# Shaping a minibinder against an archaeal ACT domain protein

The target is an ACT domain-containing protein from Thermoplasmata, possibly a single domain of it.

Target sequence: MVTISHIVNKMVDERIYLYEALSKGIASYGSVAKHLKPEIEKELKREVDHFAIVTALRRYAEKLVTKFNDIKFDTKYSEVNLKTHIIDINVLKTQDLFDKLKRFYDLINFEKGDILHVIYGRSHVAIVTNERYKEKILNLLQNQKIKKIEENLVALSFTVGKNRIEEPGVLFKLTRSLAWENINVIEIISVDLEVTFIVDKNDAVKGYNALEKLII

Its site spans helices bearing Y17, F172 and W180, neighbouring loops, and a strand running through I188. The binder has 71 residues and three helices.

Starting binder: GIIEKLFSLVDEVESLLRRGSADVEDAIERARNAVDKYPPESGNEKLYKFLRWILYTLLARARHAARRRNQ

The predicted pose of the binder on its target:
Amino acid sequence: MVTISHIVNKMVDERIYLYEALSKGIASYGSVAKHLKPEIEKELKREVDHFAIVTALRRYAEKLVTKFNDIKFDTKYSEVNLKTHIIDINVLKTQDLFDKLKRFYDLINFEKGDILHVIYGRSHVAIVTNERYKEKILNLLQNQKIKKIEENLVALSFTVGKNRIEEPGVLFKLTRSLAWENINVIEIISVDLEVTFIVDKNDAVKGYNALEKLII
Amino acid sequence: GIIEKLFSLVDEVESLLRRGSADVEDAIERARNAVDKYPPESGNEKLYKFLRWILYTLLARARHAARRRNQ
């Protein structure tokens, strides 16, 4: 038999942000219970008392701290890397752009550790690379409409470890470390083993320290 | 309220991610616009930090999901 407590625990495990909202006083147990009630009733195929949901939430909240705190990053598999002098060029998405980007890939010295990340939005593309390539890429983009250029950025990269990015709570823990330090994250780039945060250079040291503290 | 609206938006983004929908980036943009209504100087710093935390996590998840589809 599936119980109210079982469903509540499953939902909160999948939605770790609900616990933080409760613990920080941002949301009440009543408001969270009201939010979850339709889904709980759908799963149980019956009506459920509001206060039964509240009771289940309150009881489980005491256990969730342990689960979140148990997410650990080992120095054996995790590291923080900082790359300076990063630029973000945002351009209008056109057919011609893709051919030009192919040519730019040929210019990047990836063996030197230089980066190129292309982030496709609905109407615009963000090109994140080293500032040393600024003039070359702008020359290749001469007939493109440039929305914005942001300079003096850094790339903070956190190596998560094999098969860890999809682990419940892992991404929440990484992003929590930056958001609660009031760091503005301009772009997020996710690759198999690594999450990269593009931030202003003035936030570089604070961001590096926040991420490094996650590794033990 | 804003909290219920945010929770509903997060649920929408989660659903779009599970289905592999291209609409996920538009949903995250709506979340960003909602967060921008609560700047730190408004006296709601705790709420602002929480909203940005959720926004960054949703964005990271969307970018990870998009990468896997292109492998």
């Amino acid at each position: 038999m599936v119980t109210i407590s079982h469903i509540v625990n499953k939902m909160v495990d999948e939605r770790i942000y609900l616990y933080e909202a409760l613990s920080k006083g941002i949301a009440s147990y009543g408001s969270v219970a009201k939010h979850l009630k339709p889904e709980i009733e759908k799963e149980l195929k019956r009506e459920v008392d509001h206060f039964a949901i509240v009771t289940a939430l309150r009881r489980y909240a005491e256990k969730l701290v342990t689960k979140f705190n148990d997410i650990k990053f080992d120095t054996k598999y995790s590291e923080v890397n900082l790359k300076t002098h990063i630029i973000d060029i945002n351009v209008l998405k056109t057919q011609d752009l893709f051919d030009k980007l192919k040519r730019f890939y040929d210019l990047i010295n990836f063996e030197k550790g230089d980066i190129l990340h292309v982030i496709y939005g609905r109407s615009h593309v963000a090109i994140v690379t080293n500032e040393r390539y600024k003039e070359k890429i702008l020359n290749l983009l001469q007939n493109q409409k440039i929305k914005k250029i942001e300079e003096n950025l850094v790339a903070l990269s956190f190596t998560v470890g094999k098969n860890r990015i999809e682990e419940p709570g892992v991404l929440f823990k990484l992003t929590r470390s930056l958001a609660w330090e009031n760091i503005n994250v301009i772009e997020i780039i996710s690759v198999d083993l690594e999450v990269t945060f593009i931030v202003d250079k003035n936030d570089a040291v604070k961001g590096y320290n926040a991420l490094e503290k996650l590794i033990i | 309220g804003i909290i219920e609206k945010l929770f509903s938006l997060v649920d929408e983004v989660e659903s779009l991610l599970r289905r592999g929908s291209a609409d996920v980036e538009d949903a995250i943009e709506r979340a960003r616009n909602a967060v921008d209504k609560y700047p730190p100087e408004s006296g709601n710093e705790k709420l602002y930090k929480f909203l940005r935390w959720i926004l960054y996590t949703l964005l990271a998840r969307a970018r990870h999901a998009a990468r896997r589809r292109n492998q």

All structures and binding effects here are computed, and none is measured. Each variant is built on, and compared with, the best design so far, called the reference. Mutations and numbered helices always belong to the binder.

## Helix 3 and the target's N182 loop

Would K46Q/R52H/Y56F be expected to disrupt binding? Yes, severely, and no reliable pose emerges. In the reference, K46 hydrogen-bonds to the backbone of target K24, while R52 and Y56 bond to the target's N182–V185 loop. Histidine lacks arginine's reach and phenylalanine lacks tyrosine's hydroxyl, so this loop may lose its grip on the binder.

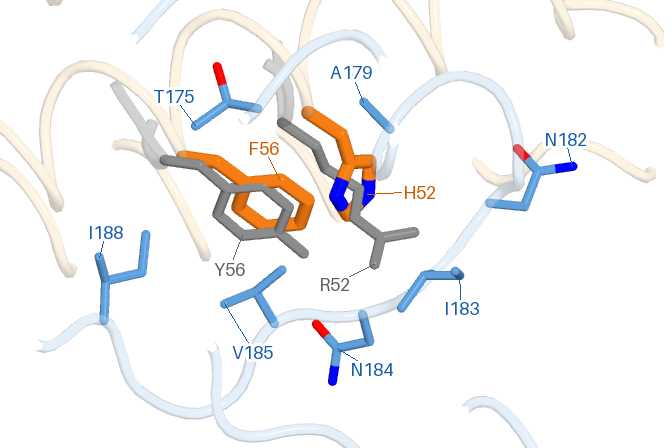
Y56F and R52H near target N182–V185, with old side chains gray, new ones orange and target residues blue. In every panel, a dashed line is a polar contact in that particular model; the text follows the consensus of the predictions, so the two can differ.

Is S8A/K49Y/T57S likely to harm binding? Yes, greatly; the model cannot place this variant with confidence. S8 only grazes the target, but K49 lies against target W180 and N182, and T57 against target F172. A bulky ring at 49 or the missing methyl at 57 could be responsible.

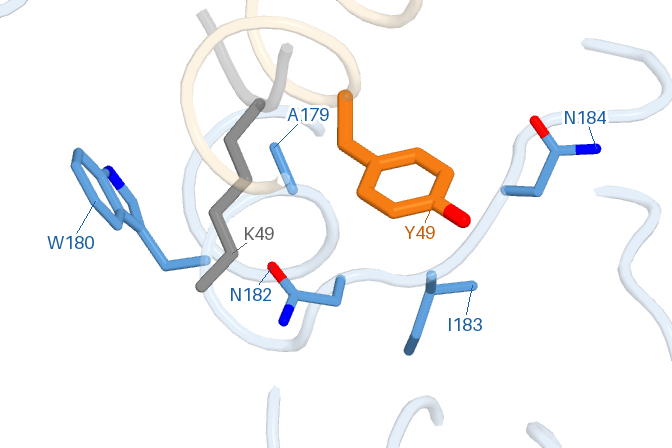
K49Y near target W180 and N182.

True or false: E4Q/R52T/R63L should favor binding. False; it is predicted to disfavor it strongly, leaving no dependable pose. E4 is peripheral, whereas R52 bonds to the target's N182 loop and R63 forms a salt bridge with target E187. Neither short, uncharged replacement is likely to reproduce those links.

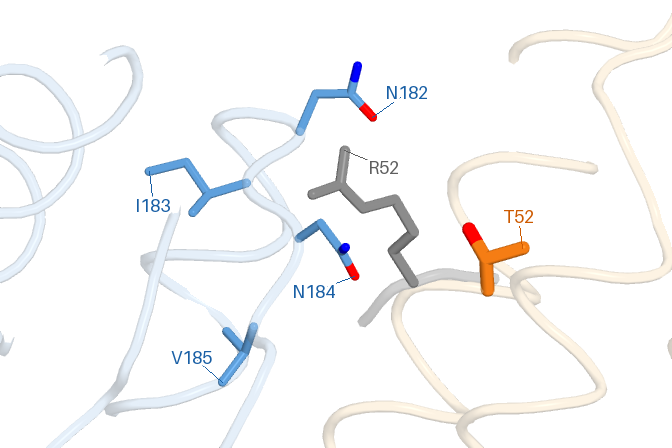
R52T beside target N182–V185.

Is the K49L variant predicted to bind worse than the reference? No, better, and it becomes the reference. Leucine gives up lysine's hydrogen bond to the backbone of target W180 but still rests on target W180 and N182, and binder F50 now reaches that tryptophan too. A nonpolar side chain seems to suit the indole ring better.

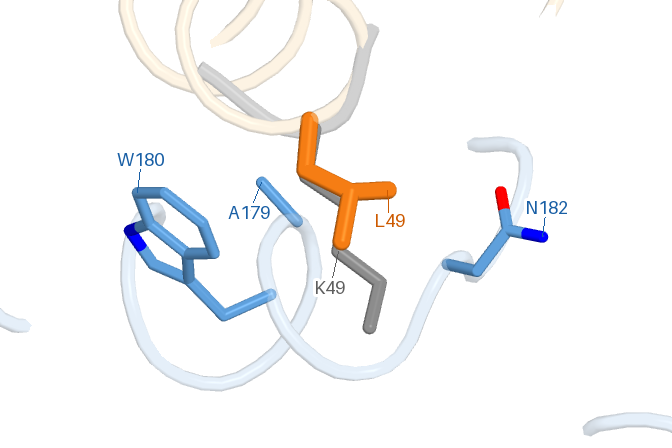
K49L beside target A179, W180 and N182.

## The centre and ends of helix 3

Should F7Y/W53Y/R68M disrupt binding? Yes, the predicted loss is large, and no convincing pose remains. F7, on helix 1, nestles against target L18 and A27; W53 sits among target Y17, F172 and R176; R68 pairs with target E166. The variant brings hydroxyls into largely nonpolar surroundings and removes a salt bridge, but these effects cannot be separated.

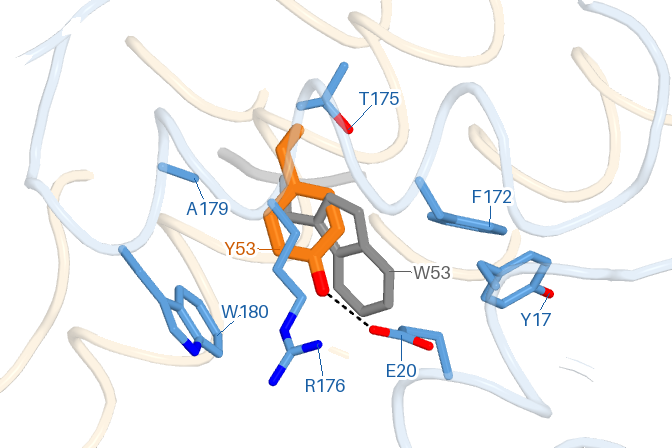
W53Y among target Y17, E20, F172, T175 and R176.

Is D11V/R63W/R68E likely to be harmful? Yes, very, and its pose is uncertain. The reference has salt bridges from D11 to target R15, R63 to target E187, and R68 to target E166. The mutations remove these pairings, and E68 would probably repel E166.

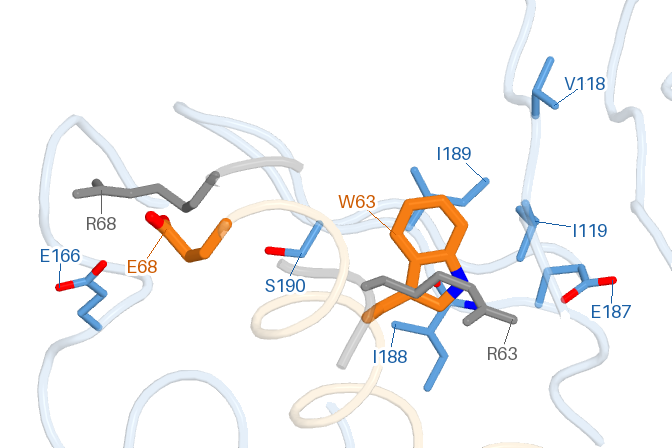
R63W and R68E near target I119, E166 and E187.

True or false: R52K/I54V/L59T would favor binding in the model. False; binding is essentially unaffected, and the reference stays. K52 keeps a hydrogen bond to target N182, though not arginine's other loop contacts. V54 still meets target Y17, and T59 target I188, so smaller side chains appear adequate at both places.

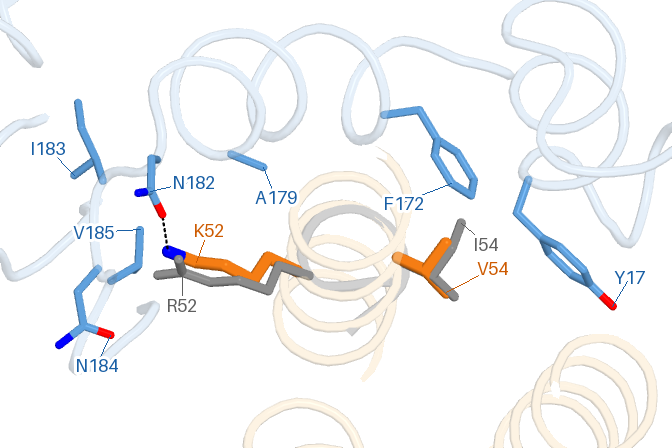
R52K and I54V near target N182, N184 and Y17.

Does W53F/T57Y/L59T look worse at binding? No, it is predicted to be better, and all three mutations carry forward. F53 loses tryptophan's hydrogen bonds to target F172 and T175 but keeps most of its packing. Y57 trades threonine's bond to target T175 for contact with target I16, alongside L171 and F172, while T59 stays on target I188. A smaller ring at 53 may make room for a new one a helical turn away, although no variant isolates either change.

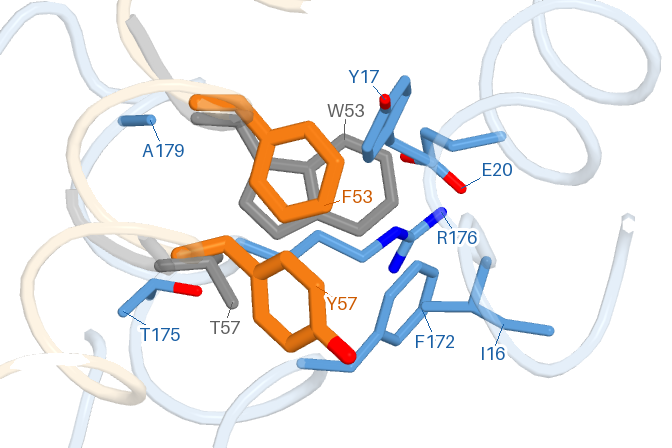
W53F and T57Y among target I16, Y17, F172 and T175.

## Helix 1 and the target's I26 patch

Would V10A/K46H/R67A be expected to disrupt binding? No, it enhances predicted binding and becomes the reference. Where V10 had only brushed target Y17, A10 packs against it and accepts a backbone hydrogen bond. H46 retains lysine's bond to the backbone of target K24 and its contacts with target I26 and W180; position 67 is marginal before and after. Helix 1 may seat better with the smaller alanine, since I3 now meets target I26 and F7 gains target L18 and A21.

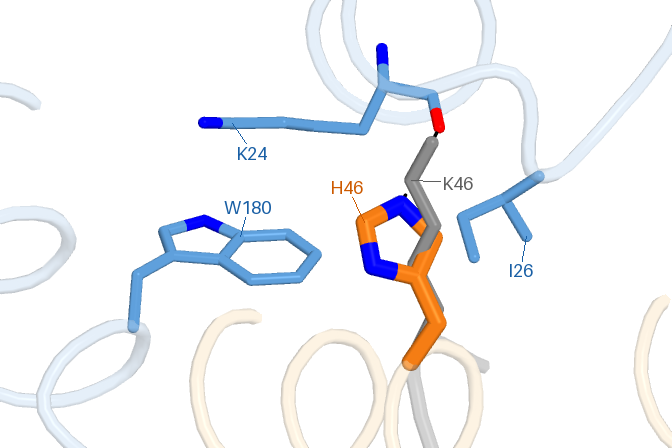
K46H beside target K24, I26 and W180.

Is H46D/F50W/R68K likely to harm binding? No, it is likely neutral, and is not kept. D46 holds on to target W180 but loses target K24 and I26. W50 covers the same patch as phenylalanine, including target A21 and I26, and K68 preserves the salt bridge to target E166. The larger ring evidently fits, without the combination gaining anything.

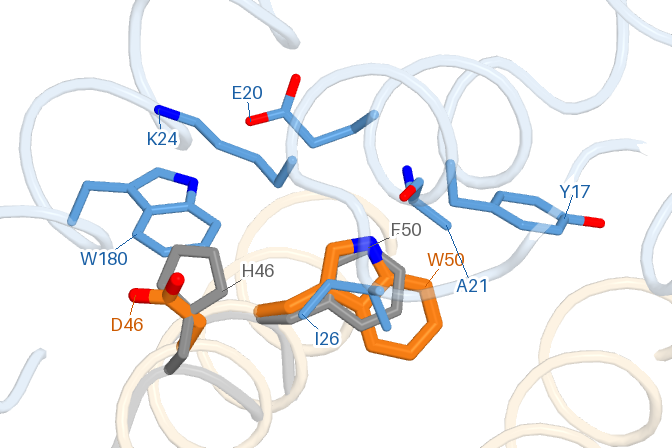
F50W and H46D near target A21, K24, I26 and W180.

True or false: I3E/F7Y/R32K should favor binding. False; predicted binding holds level, and the reference stands. E3 leaves target I26 for S28 and S31. Y7 keeps target L18 and H35, exchanging A21 and A27 for V32. Position 32, on helix 2, has no lasting contact either way. This edge seems able to swap one set of contacts for another.

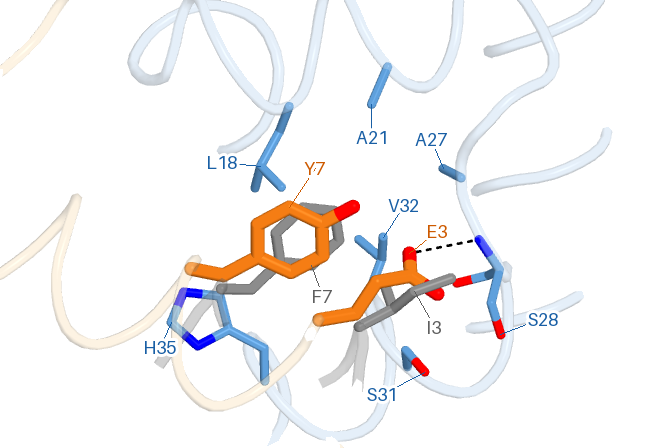
F7Y and I3E near target L18, S28, S31 and H35.

Is the S8N variant modelled as a worse binder? No, the two are comparable, and S8 stays. Both small polar residues merely skim target H35, which probably leaves little to gain or lose.

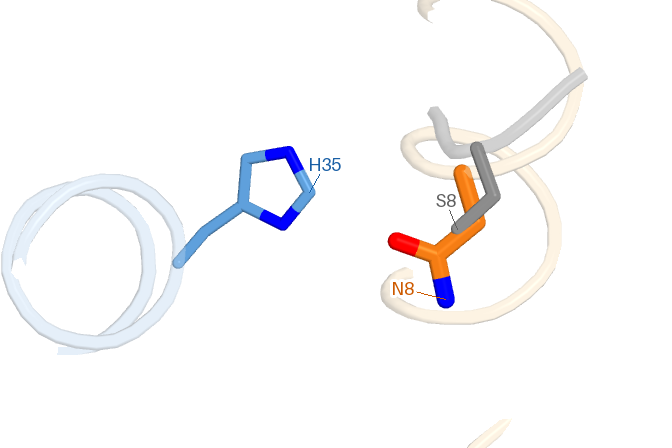
S8N near target H35.

## Helix 3 and its neighbouring helices

Would Y56F/Y57V/R68K disrupt binding in the model? Yes, badly. F56 still packs on target T175 and A179, but cannot hydrogen-bond to the backbone of target I183 and V185. V57 abandons tyrosine's contacts with target I16, Y17, L171 and F172, scarcely reaching T175. K68 keeps its salt bridge, so suspicion falls on the other two.

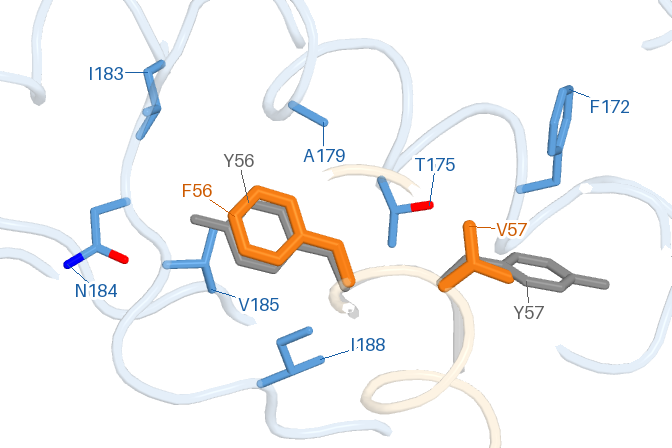
Y56F and Y57V near target F172, T175, I183 and V185.

Is I28L likely to be harmful? No, likely neutral, and it is not adopted. This helix 2 position makes no sustained target contact with either of these similar nonpolar side chains.

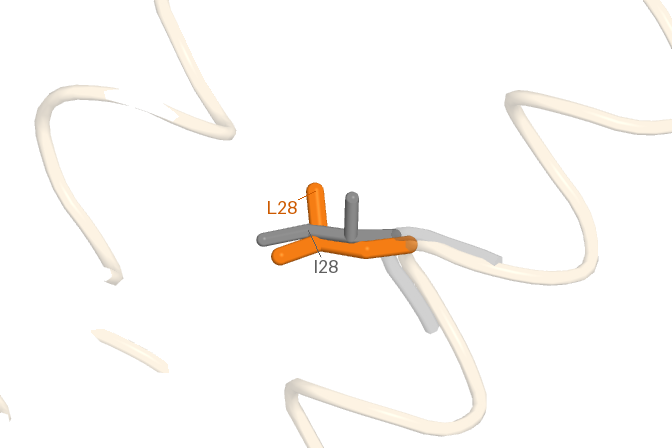
I28L, with no target residue close enough to be drawn.

True or false: R68K alone is expected to favor binding. False; it makes no real difference, and R68 remains. Lysine pairs with target E166 as arginine does, suggesting that either positive side chain serves.

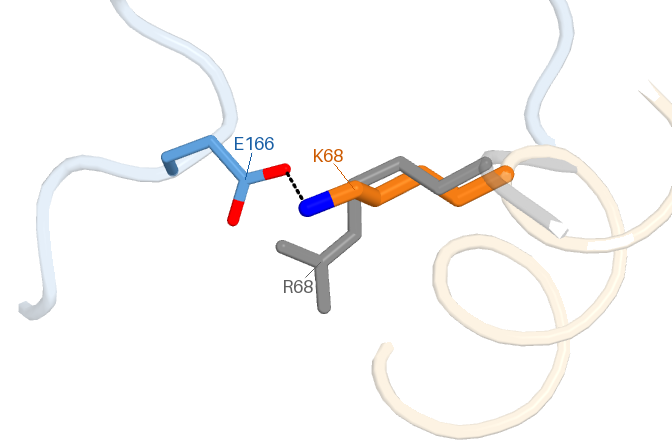
R68K beside target E166.

Is the F7Y/L49F/Y56F variant predicted to bind worse? Yes, much worse. Y7 still meets target L18 and H35, and F49 touches target W180 and N182 as leucine does. F56 again forfeits the bonds to the backbone of target I183 and V185. Every variant containing Y56F fares badly, while F7Y is tolerated elsewhere. That implicates the hydroxyl at 56, though a ring at 49 may also contribute.

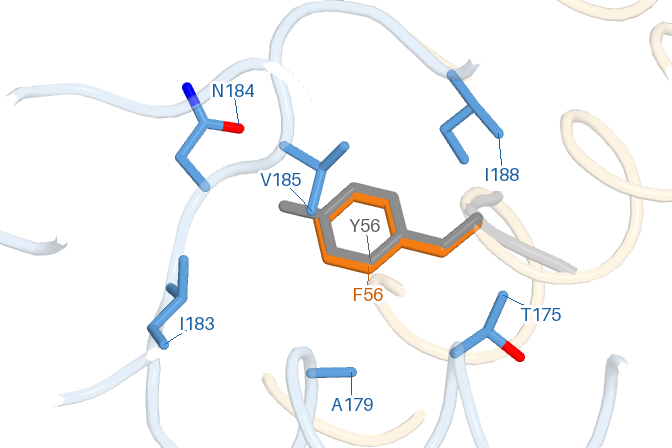
Y56F among target T175, A179, I183 and V185.

Should D11P/F50M/R61E disrupt binding? Yes, the prediction falls sharply, with no trustworthy pose. In the reference, D11 binds target R15, Y17 and H35, F50 covers target A21 and I26, and R61 leans on target L171. Proline removes D11's charge and may kink helix 1, methionine lacks the flat ring, and glutamate reverses the charge at 61. Any of these could explain the result.

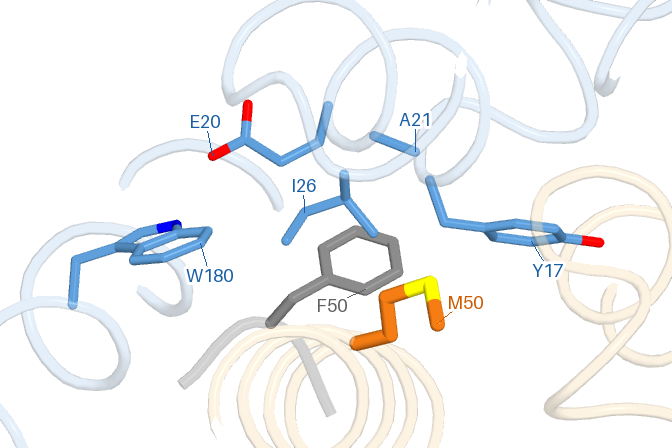
F50M, laid onto the reference's pose, near target E20, A21, I26 and W180.

## What the target wants

The best design carries V10A/K46H/K49L/W53F/T57Y/L59T/R67A. It is predicted to bind far better than the starting binder, with a confidently modelled interface.

Final binder: GIIEKLFSLADEVESLLRRGSADVEDAIERARNAVDKYPPESGNEHLYLFLRFILYYLTARARHAAARRNQ

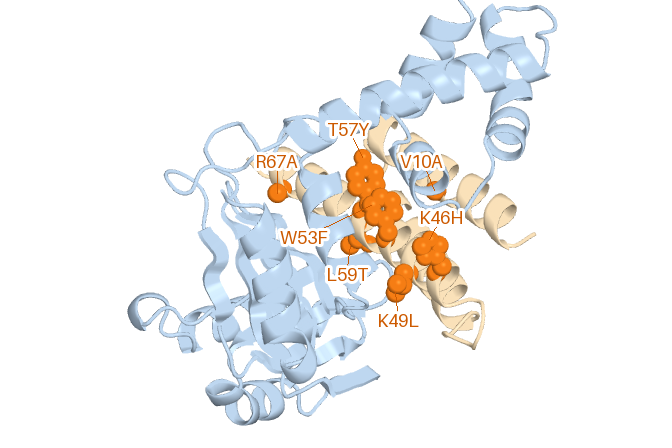
The final complex, with the target pale blue, the binder pale orange and side chains that differ from the start as orange spheres.

The predictions favor an interface carried by helix 3. Its core has an aromatic ring at 50 over target I26, and F53 with Y57 against target Y17 and F172. Y56 ties its hydroxyl to the target backbone at I183 and V185. Leucine at 49, beside target W180, is the only gain traced to a single mutation.

Around that core, they favor arginine or lysine at 52 for target N182, arginine at 63 for target E187, and a positive charge at 68 for target E166. On helix 1, a small residue at 10 suits target Y17, and aspartate at 11 suits target R15. Binder positions 3, 7, 8, 28, 46, 54 and 59 show some latitude.

The changes to avoid are removing the hydroxyl at 56, putting a ring at 49, shrinking 57, shortening 52 beyond lysine, and breaking the charge pairs at 11, 63 and 68. Each appears only in variants with several mutations, so its individual cost remains an inference.